# Reading a minibinder interface through its mutations

The surface this binder covered was a patch of short helices and neighbouring loops on the reverse transcriptase zinc-binding domain-containing protein from Coccomyxa sp. Obi. It offered leucine, isoleucine and proline side chains for packing, with threonines, a histidine and a glutamate alongside. All structures and binding outcomes here came from computation, and none was measured.

Target sequence, possibly one domain of the protein: MTVWRLLHGKLFVGAFTRHIHRSEAAGYTCPHPLCTQEEATLTHVFITCPLAASIWGWFAATWTAVTGEDPPPLSADLLLADDQRQWQPASQLTPLWHRLRLATICQLWASYQRARHQTGAAESAGVVAARLLSSCRKAILGDWRLATVNVRTTSAVLSDWLRGRDPKLTREEFTARWCHRNVFCAVGEGLDAQLSIPWSAQHPVPLPA

Starting minibinder, 73 residues: MPSEEDVELVRNWIEFMRRMLKAGGPSEEYLEMVLRMAKRFKEMFRDNPELVEELRRLIRMLEEALEEVRRRR

The two are predicted to dock like this:
Amino acid sequence: MTVWRLLHGKLFVGAFTRHIHRSEAAGYTCPHPLCTQEEATLTHVFITCPLAASIWGWFAATWTAVTGEDPPPLSADLLLADDQRQWQPASQLTPLWHRLRLATICQLWASYQRARHQTGAAESAGVVAARLLSSCRKAILGDWRLATVNVRTTSAVLSDWLRGRDPKLTREEFTARWCHRNVFCAVGEGLDAQLSIPWSAQHPVPLPA
Amino acid sequence: MPSEEDVELVRNWIEFMRRMLKAGGPSEEYLEMVLRMAKRFKEMFRDNPELVEELRRLIRMLEEALEEVRRRR
Repeated sequence: MTVWRLLHGKLFVGAFTRHIHRSEAAGYTCPHPLCTQEEATLTHVFITCPLAASIWGWFAATWTAVTGEDPPPLSADLLLADDQRQWQPASQLTPLWHRLRLATICQLWASYQRARHQTGAAESAGVVAARLLSSCRKAILGDWRLATVNVRTTSAVLSDWLRGRDPKLTREEFTARWCHRNVFCAVGEGLDAQLSIPWSAQHPVPLPA
Repeated sequence: MPSEEDVELVRNWIEFMRRMLKAGGPSEEYLEMVLRMAKRFKEMFRDNPELVEELRRLIRMLEEALEEVRRRR
């Protein structure tokens, strides 16, 4: 949980990911069957474990499917530390990049913590990817609610303005963030526009095994 | 005995590591970890000659990258 809170704070994300590059002794071996002799350092958990490699490969394919851009380079500096010296997403795609990259890191960490505590078996990459998609769906729905406050509840919007509050997200910011090429979601037109999340039944990039 | 799923997972891992090396920038520590893992996979999957050859190629790439990193320190 603490790692998750730090990853959500923009102020601390870079410091945490730079810390990951330093090998820290974990005192435990990796719970995944192919890694039984590997120490479960942060570097192993987030990059060198076959689970992590499968998820990042799927992440790169998903990025291309969503944005139409070439896949990001599979560099530990970029993926873990957000080092954009050699590559960066297009500026309009930066919010999506940050959310997808951070969600991926958080799901890898959560999966390792579940396996480490021996309350369940080590999860397959497919299970982790499904959890990642579920977290993306929740984020989309949450952002949609923020983006539709002004449209759906006129008296609530007036009350917020009287109290000096504005919606945190505009409809345009939502569509720029989530609706690129309509892969993660699409929004119809008009005041009663409906949100569609077509991948909830079938993701355009197959889940890893 | 390694399953077909395990073979595919390691093959995907090899491709990921090849891409990581081409993107550049892995630390000495990272390269040592991946090299150790690749050698362990080669032993584990020794009955799969195609995968062993893929792992031999990756090991050569890792050893060259590790040597370069060590010389530049």

The binder's first helix ran from the target's Leu34 across Pro50 and Ala53 to Leu74 and Ser75. Its second helix lay against target Thr43, His44, Ile47 and Thr48, with arginines reaching Gln37 and Glu38. A script chose the mutations, and each mutant was built on and compared with the incumbent, the best design up to that point.

## 1. Asp6Gly and Phe16Met

With Asp6Gly and Phe16Met, the design ranked far lower. Both sites lay in the first helix, where Asp6 had touched target Leu34 and Phe16 had rested against Ile47, Ala53, Trp56 and Leu74. The mutant could not be placed reliably on the target. Glycine can destabilize a helix and methionine is more flexible than phenylalanine, so either could have been responsible.

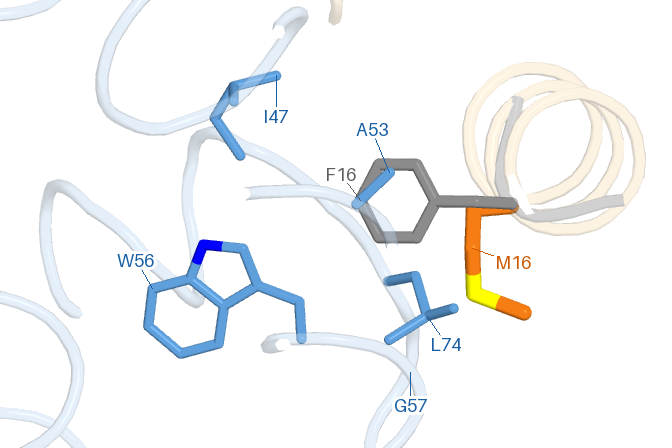
Phe16Met laid onto the earlier pose near target Ile47, Ala53, Trp56 and Leu74, with the old side chain gray, the new one orange and target residues blue. Only one of the repeated predictions is pictured each time, with dashes for its possible hydrogen bonds; the text goes by what most predictions agree on, which may be fewer bonds.

## 2. Arg19Gln

Arg19Gln was a poorer predicted binder. The first-helix glutamine still met target Leu74, as the arginine had, but the binder shifted and its Ala23 left target Ser75. Arginine's long aliphatic stem may have held this end of the helix in place better than the shorter glutamine could.

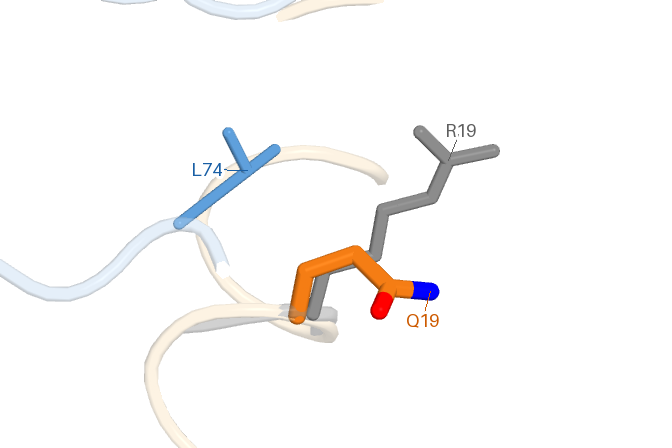
Arg19Gln beside target Leu74.

## 3. Phe16Leu and Met37Leu

Phe16Leu with Met37Leu left the ranking about level, and the incumbent stayed. The binder, however, sat elsewhere. Leu16 now faced target Ile20, Leu42, Phe46 and Trp109. In the second helix, Met37 had lain against target Glu38, His44, Thr48 and Pro50, whereas Leu37 met Leu6 and Leu11. The tie therefore said little about how well leucine suited the original site.

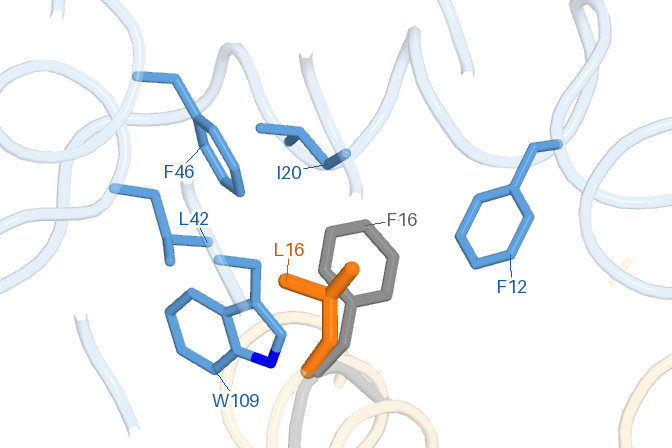
Phe16Leu, with the old binder laid onto the new pose, among target Ile20, Leu42, Phe46 and Trp109.

## 4. Phe16Val

Phe16Val made the modelled interaction stronger and became the incumbent. Valine kept target Ala53 and Leu74 while giving up Ile47 and Trp56, and binder Glu29 lost its hydrogen bonding and packing with target Ser23. Lost contacts do not explain a gain, but a compact hydrophobic side chain may have let the helix settle more comfortably than the ring did.

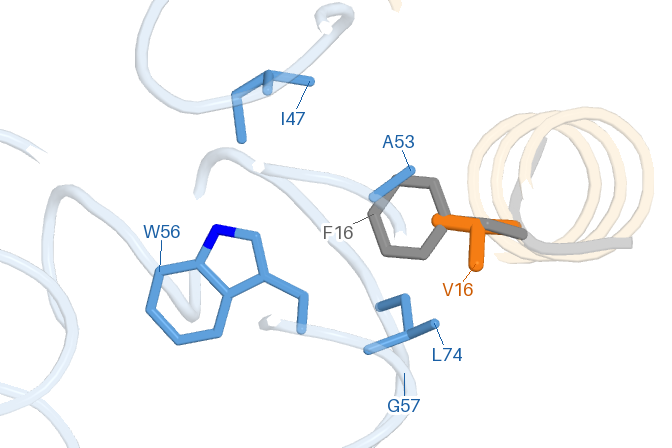
Phe16Val near target Ile47, Ala53, Trp56 and Leu74.

## 5. Glu5Met and Val16Gln

Combining Glu5Met with Val16Gln lowered the ranking. Position 5, near the start of the first helix, only grazed target Ala209 with either side chain. Gln16 kept Ala53 but traded Leu74 for Gly57, while binder Met44 picked up target Leu34. A polar amide in a largely nonpolar spot seemed the likelier cost, though it was not tested alone.

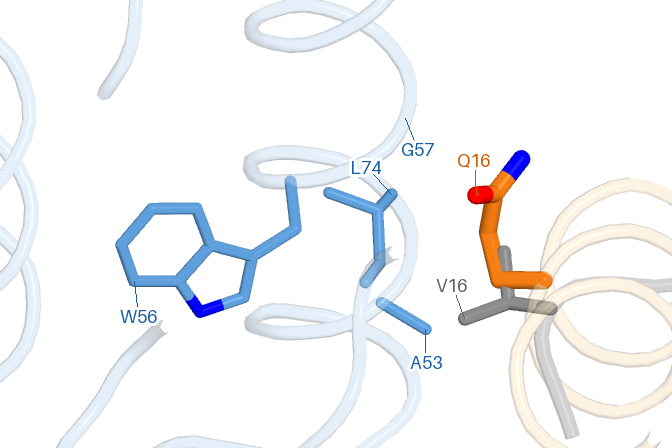
Val16Gln near target Ala53, Gly57 and Leu74.

## 6. Trp13Phe and Glu29Ser

The Trp13Phe and Glu29Ser mutant was a much poorer predicted binder. Trp13, in the first helix, had leaned on target Pro50 and hydrogen-bonded to the backbone of Thr48. Glu29, in the second, had no consistent partner in the incumbent. No dependable pose emerged. Phenylalanine lacks the indole NH needed for that bond, which made it the main suspect of the pair.

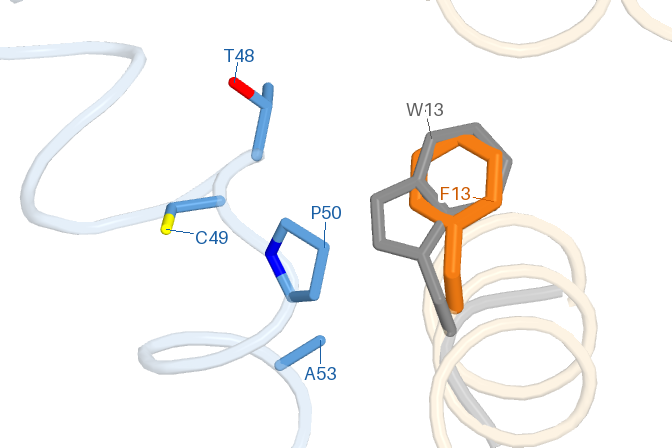
Trp13Phe laid onto the earlier pose near target Thr48 and Pro50.

## 7. Val16Phe and Arg19Tyr

Val16Phe plus Arg19Tyr weakened the modelled interaction sharply. Val16 and Arg19 had shared target Leu74, with the valine also on Ala53, and the mutant's position was uncertain. The starting design had accommodated Phe16, so its return alone was an unlikely explanation. The tyrosine, or crowding between two rings a helical turn apart, seemed more plausible.

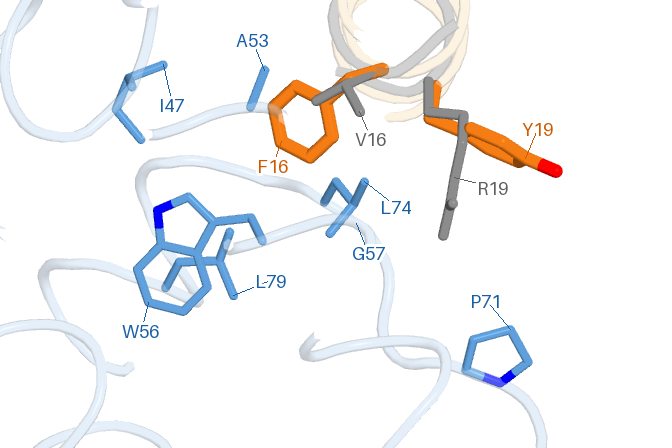
Arg19Tyr and Val16Phe laid onto the earlier pose near target Ala53, Trp56, Pro71 and Leu74.

## 8. Ala23Val and Arg40Leu

Ala23Val and Arg40Leu together ranked far below the incumbent. Ala23, at the end of the first helix, had sat against target Ser75. Arg40, in the second, had lain along Gln37 and formed a salt bridge with Glu38. The model found no convincing placement. Leucine could not replace that charge pairing, and valine might have crowded Ser75, but the two effects were not separated.

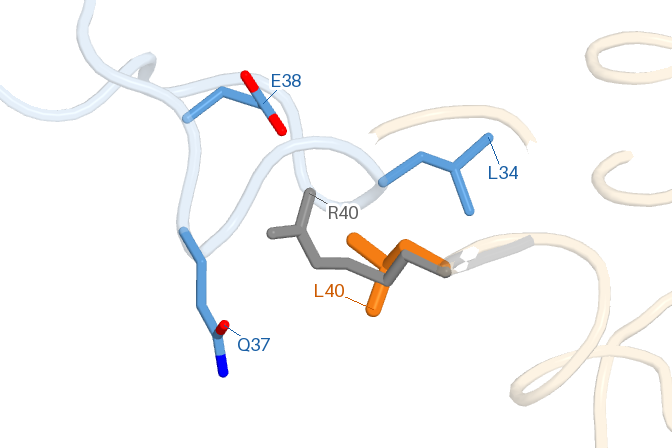
Arg40Leu laid onto the earlier pose near target Leu34, Gln37 and Glu38.

## 9. Asp6Tyr and Arg19Ile

Introducing Asp6Tyr and Arg19Ile gave a far poorer predicted binder. The original residues had met target Leu34 and Leu74, at opposite ends of the first helix's footprint, and the mutant had no trustworthy pose. Although both partners were leucines, making their neighbours more hydrophobic did not help. The bulky ring or the branched isoleucine may have been the wrong shape.

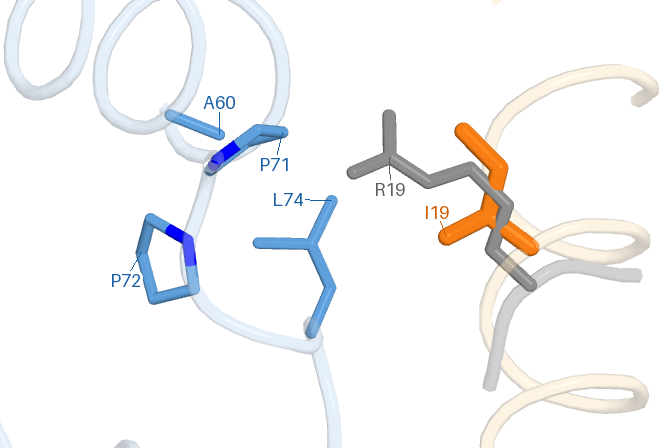
Arg19Ile near target Ala60, Pro71, Pro72 and Leu74.

## 10. Met20Ile

On its own, Met20Ile sent the ranking far lower. Met20 had reached from the first helix to target Ile47 and Leu74, and without it the binder could not be placed with confidence. Isoleucine is also hydrophobic, but it is shorter and branches next to the backbone. The site probably needed methionine's reach and flexibility.

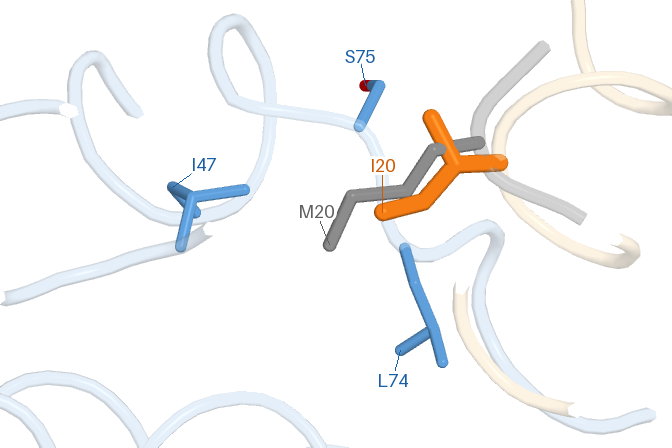
Met20Ile near target Ile47, Leu74 and Ser75.

## 11. Ile14Ala and Tyr30Phe

The mutant carrying Ile14Ala and Tyr30Phe ranked higher, and both mutations were carried forward. Position 14, in the first helix, had no regular target contact before or after. In the second helix, Phe30 covered target Ile47 and Thr48 as tyrosine had. Binder Arg40 gained a hydrogen bond to the backbone of target Leu34, while binder Phe45 lost touch with that residue. Dropping the hydroxyl may have suited the nonpolar contact, but the alanine could equally have helped indirectly.

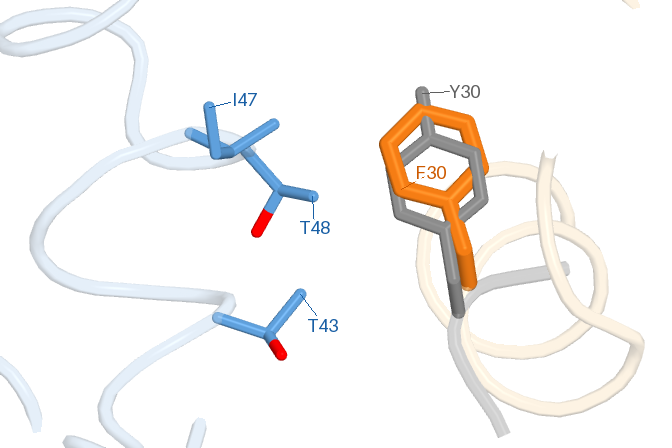
Tyr30Phe near target Thr43, Ile47 and Thr48.

## 12. Asp6Glu

The modelled interaction got weaker with Asp6Glu. In the incumbent, Asp6 only brushed target Leu34, whereas the longer glutamate settled against it. More contact thus came with a lower rank, for no clear reason, although a leucine offers a carboxylate nothing to pair with.

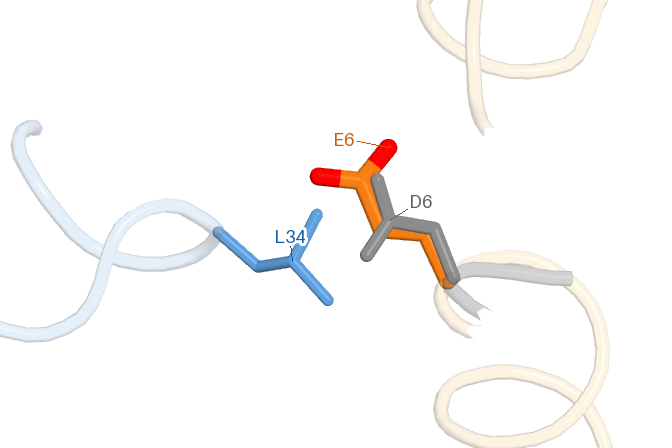
Asp6Glu beside target Leu34.

## 13. Phe41Tyr and Glu43Gly

Phe41Tyr paired with Glu43Gly ranked much lower. Both were in the second helix, where Phe41 had nestled against target Leu34 and Pro50 and Glu43 had no lasting target contact. No reliable complex was predicted. The hydroxyl could have disturbed a nonpolar contact, or the glycine could have loosened the helix.

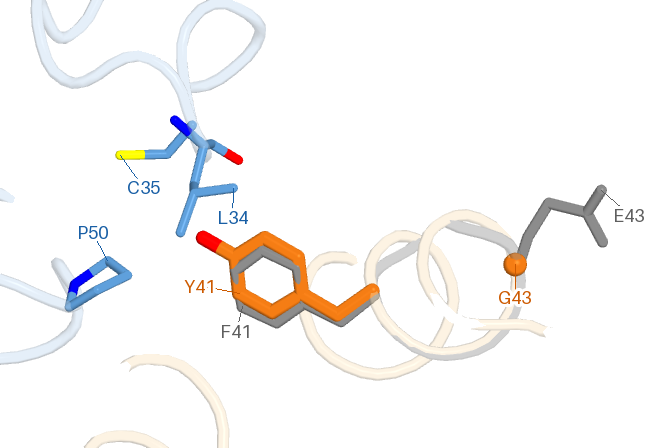
Phe41Tyr and Glu43Gly laid onto the earlier pose near target Leu34, Cys35 and Pro50.

## 14. Met37Val

Met37Val produced a much poorer predicted binder. Methionine had spanned target Glu38, His44 and Thr48, but valine reached only Glu38. Binder Phe45 regained target Leu34, evidently without making up the loss. Valine was probably too short to fill this central part of the interface.

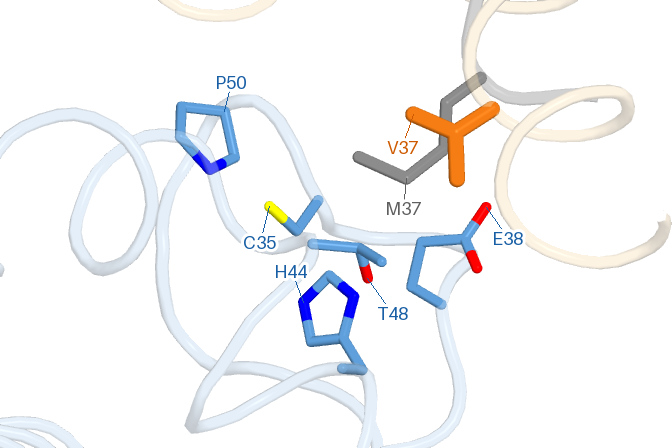
Met37Val near target Glu38, His44, Thr48 and Pro50.

## 15. Trp13Phe and Arg57Glu

With Trp13Phe and Arg57Glu, the modelled interaction became far weaker. Trp13 had bonded to the backbone of target Thr48 and rested on Pro50 and Ala53, while Arg57, in the third helix, had no steady partner on the target. The pose was unresolved, as in mutant 6. Their shared mutation pointed to the tryptophan as an anchor, though it was never changed alone.

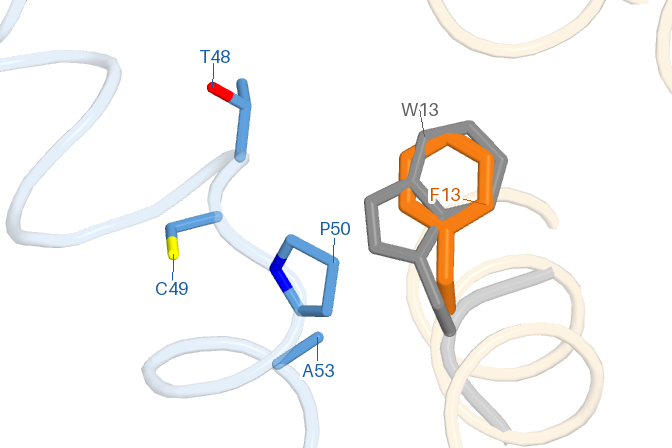
Trp13Phe laid onto the earlier pose near target Thr48, Pro50 and Ala53.

## 16. Phe41Tyr

Phe41Tyr by itself ranked far lower. Phenylalanine's fit against target Leu34 and Pro50 gave way to no credible pose, so the glycine in mutant 13 was not needed for such a drop. The added hydroxyl presumably lacked either room or a hydrogen-bonding partner.

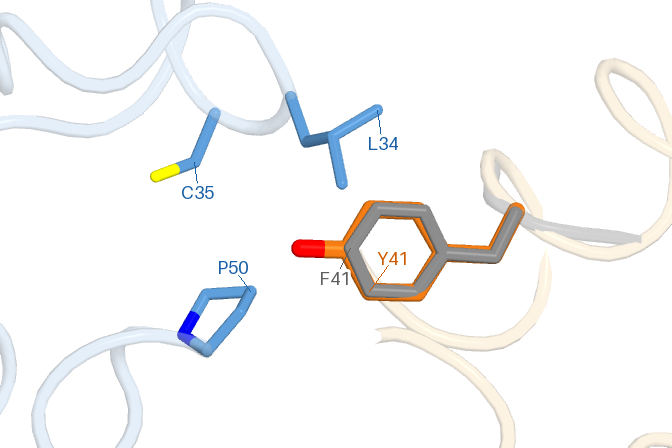
Phe41Tyr laid onto the earlier pose near target Leu34, Cys35 and Pro50.

## 17. Asp6Glu and Met33Gln

Asp6Glu with Met33Gln was a better predicted binder and took over as incumbent, with both mutations kept. Glu6 only skimmed target Leu34, like the aspartate. In the second helix, Met33 had lain on target Thr43, His44 and Thr48. Gln33 retained the packing on Thr43 and His44 and formed hydrogen bonds to Thr41 and Thr48. Meanwhile, binder Trp13 lost target Ala53, and Arg40 lost its backbone bond to Leu34.

Since Asp6Glu alone had ranked lower, the glutamine most likely drove the gain. Its amide could both donate and accept hydrogen bonds, a good match for threonine neighbours.

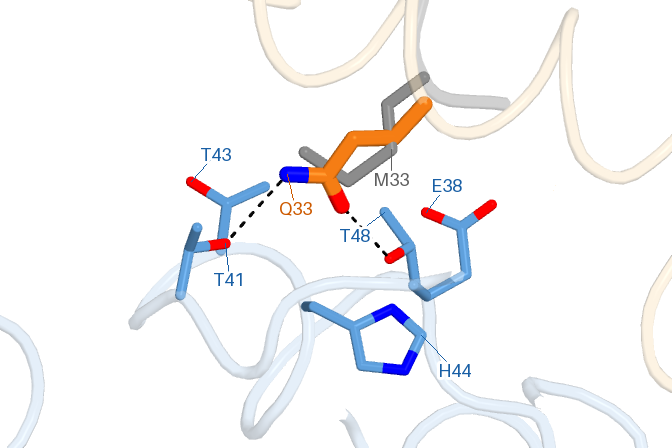
Met33Gln among target Thr41, Thr43, His44 and Thr48.

## 18. Glu6Ile and Leu9Trp

Glu6Ile and Leu9Trp dropped the ranking a long way. Position 6 still hardly touched target Leu34. A turn along the first helix, Leu9 had fitted against Leu34 and Pro50, whereas Trp9 kept Pro50, lost Leu34 and reached Ser124. The indole may have been too large for leucine's niche, though the isoleucine could have contributed.

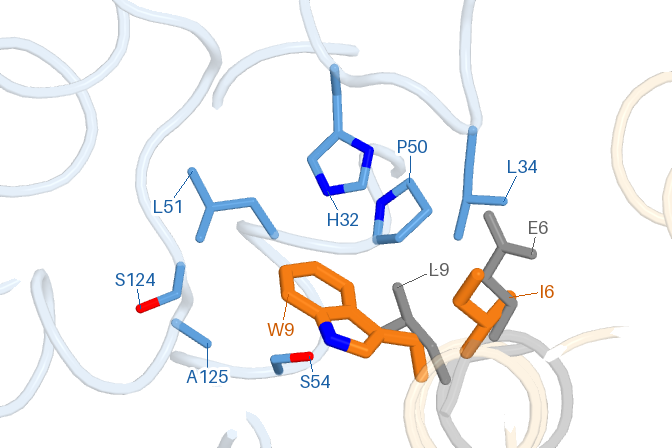
Leu9Trp and Glu6Ile near target Leu34, Pro50 and Ser124.

## The best design and what the target favored

Mutant 17 was the best overall, carrying Asp6Glu, Ile14Ala, Phe16Val, Tyr30Phe and Met33Gln. It ranked far higher than the starting design, and its interface was predicted with confidence.

Final sequence: MPSEEEVELVRNWAEVMRRMLKAGGPSEEFLEQVLRMAKRFKEMFRDNPELVEELRRLIRMLEEALEEVRRRR

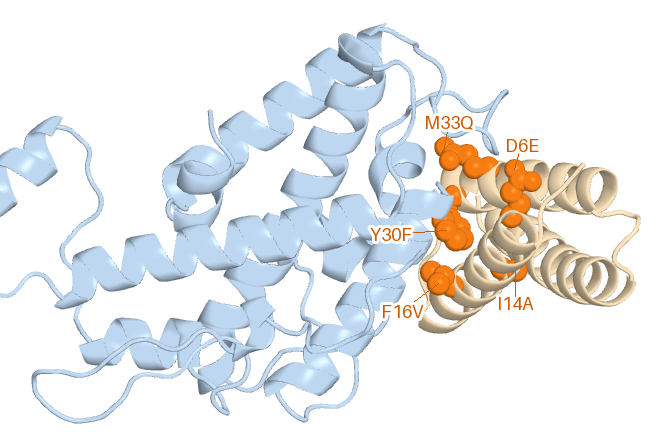
The final complex, with the target pale blue, the binder pale orange and side chains that differ from the start shown as orange spheres.

The predictions favored a hydrophobic core of well-matched shapes. On the binder, that meant tryptophan at 13 for target Pro50 and the Thr48 backbone, compact valine at 16 over Ala53, and long, flexible methionines at 20 (for Ile47 and Leu74) and 37 (for His44 and Thr48). Leu9 and Phe41 covered target Leu34, and Phe30 lay on Ile47 and Thr48.

Around that core, they favored polar side chains with partners. Binder Gln33 bonded to target Thr41 and Thr48, Glu29 to Thr43 and Arg40 to Gln37, while Arg36 paired with Glu38. Arginine was also preferred at 19, alongside target Leu74.

The clearest things the predictions argued against were shorter, branched replacements for the methionines at 20 and 37, a hydroxyl on Phe41, and glutamine at 19. On weaker evidence from paired mutations, they also disfavored a bulky ring at 9, a polar residue at 16, and the loss of Trp13 or Arg40.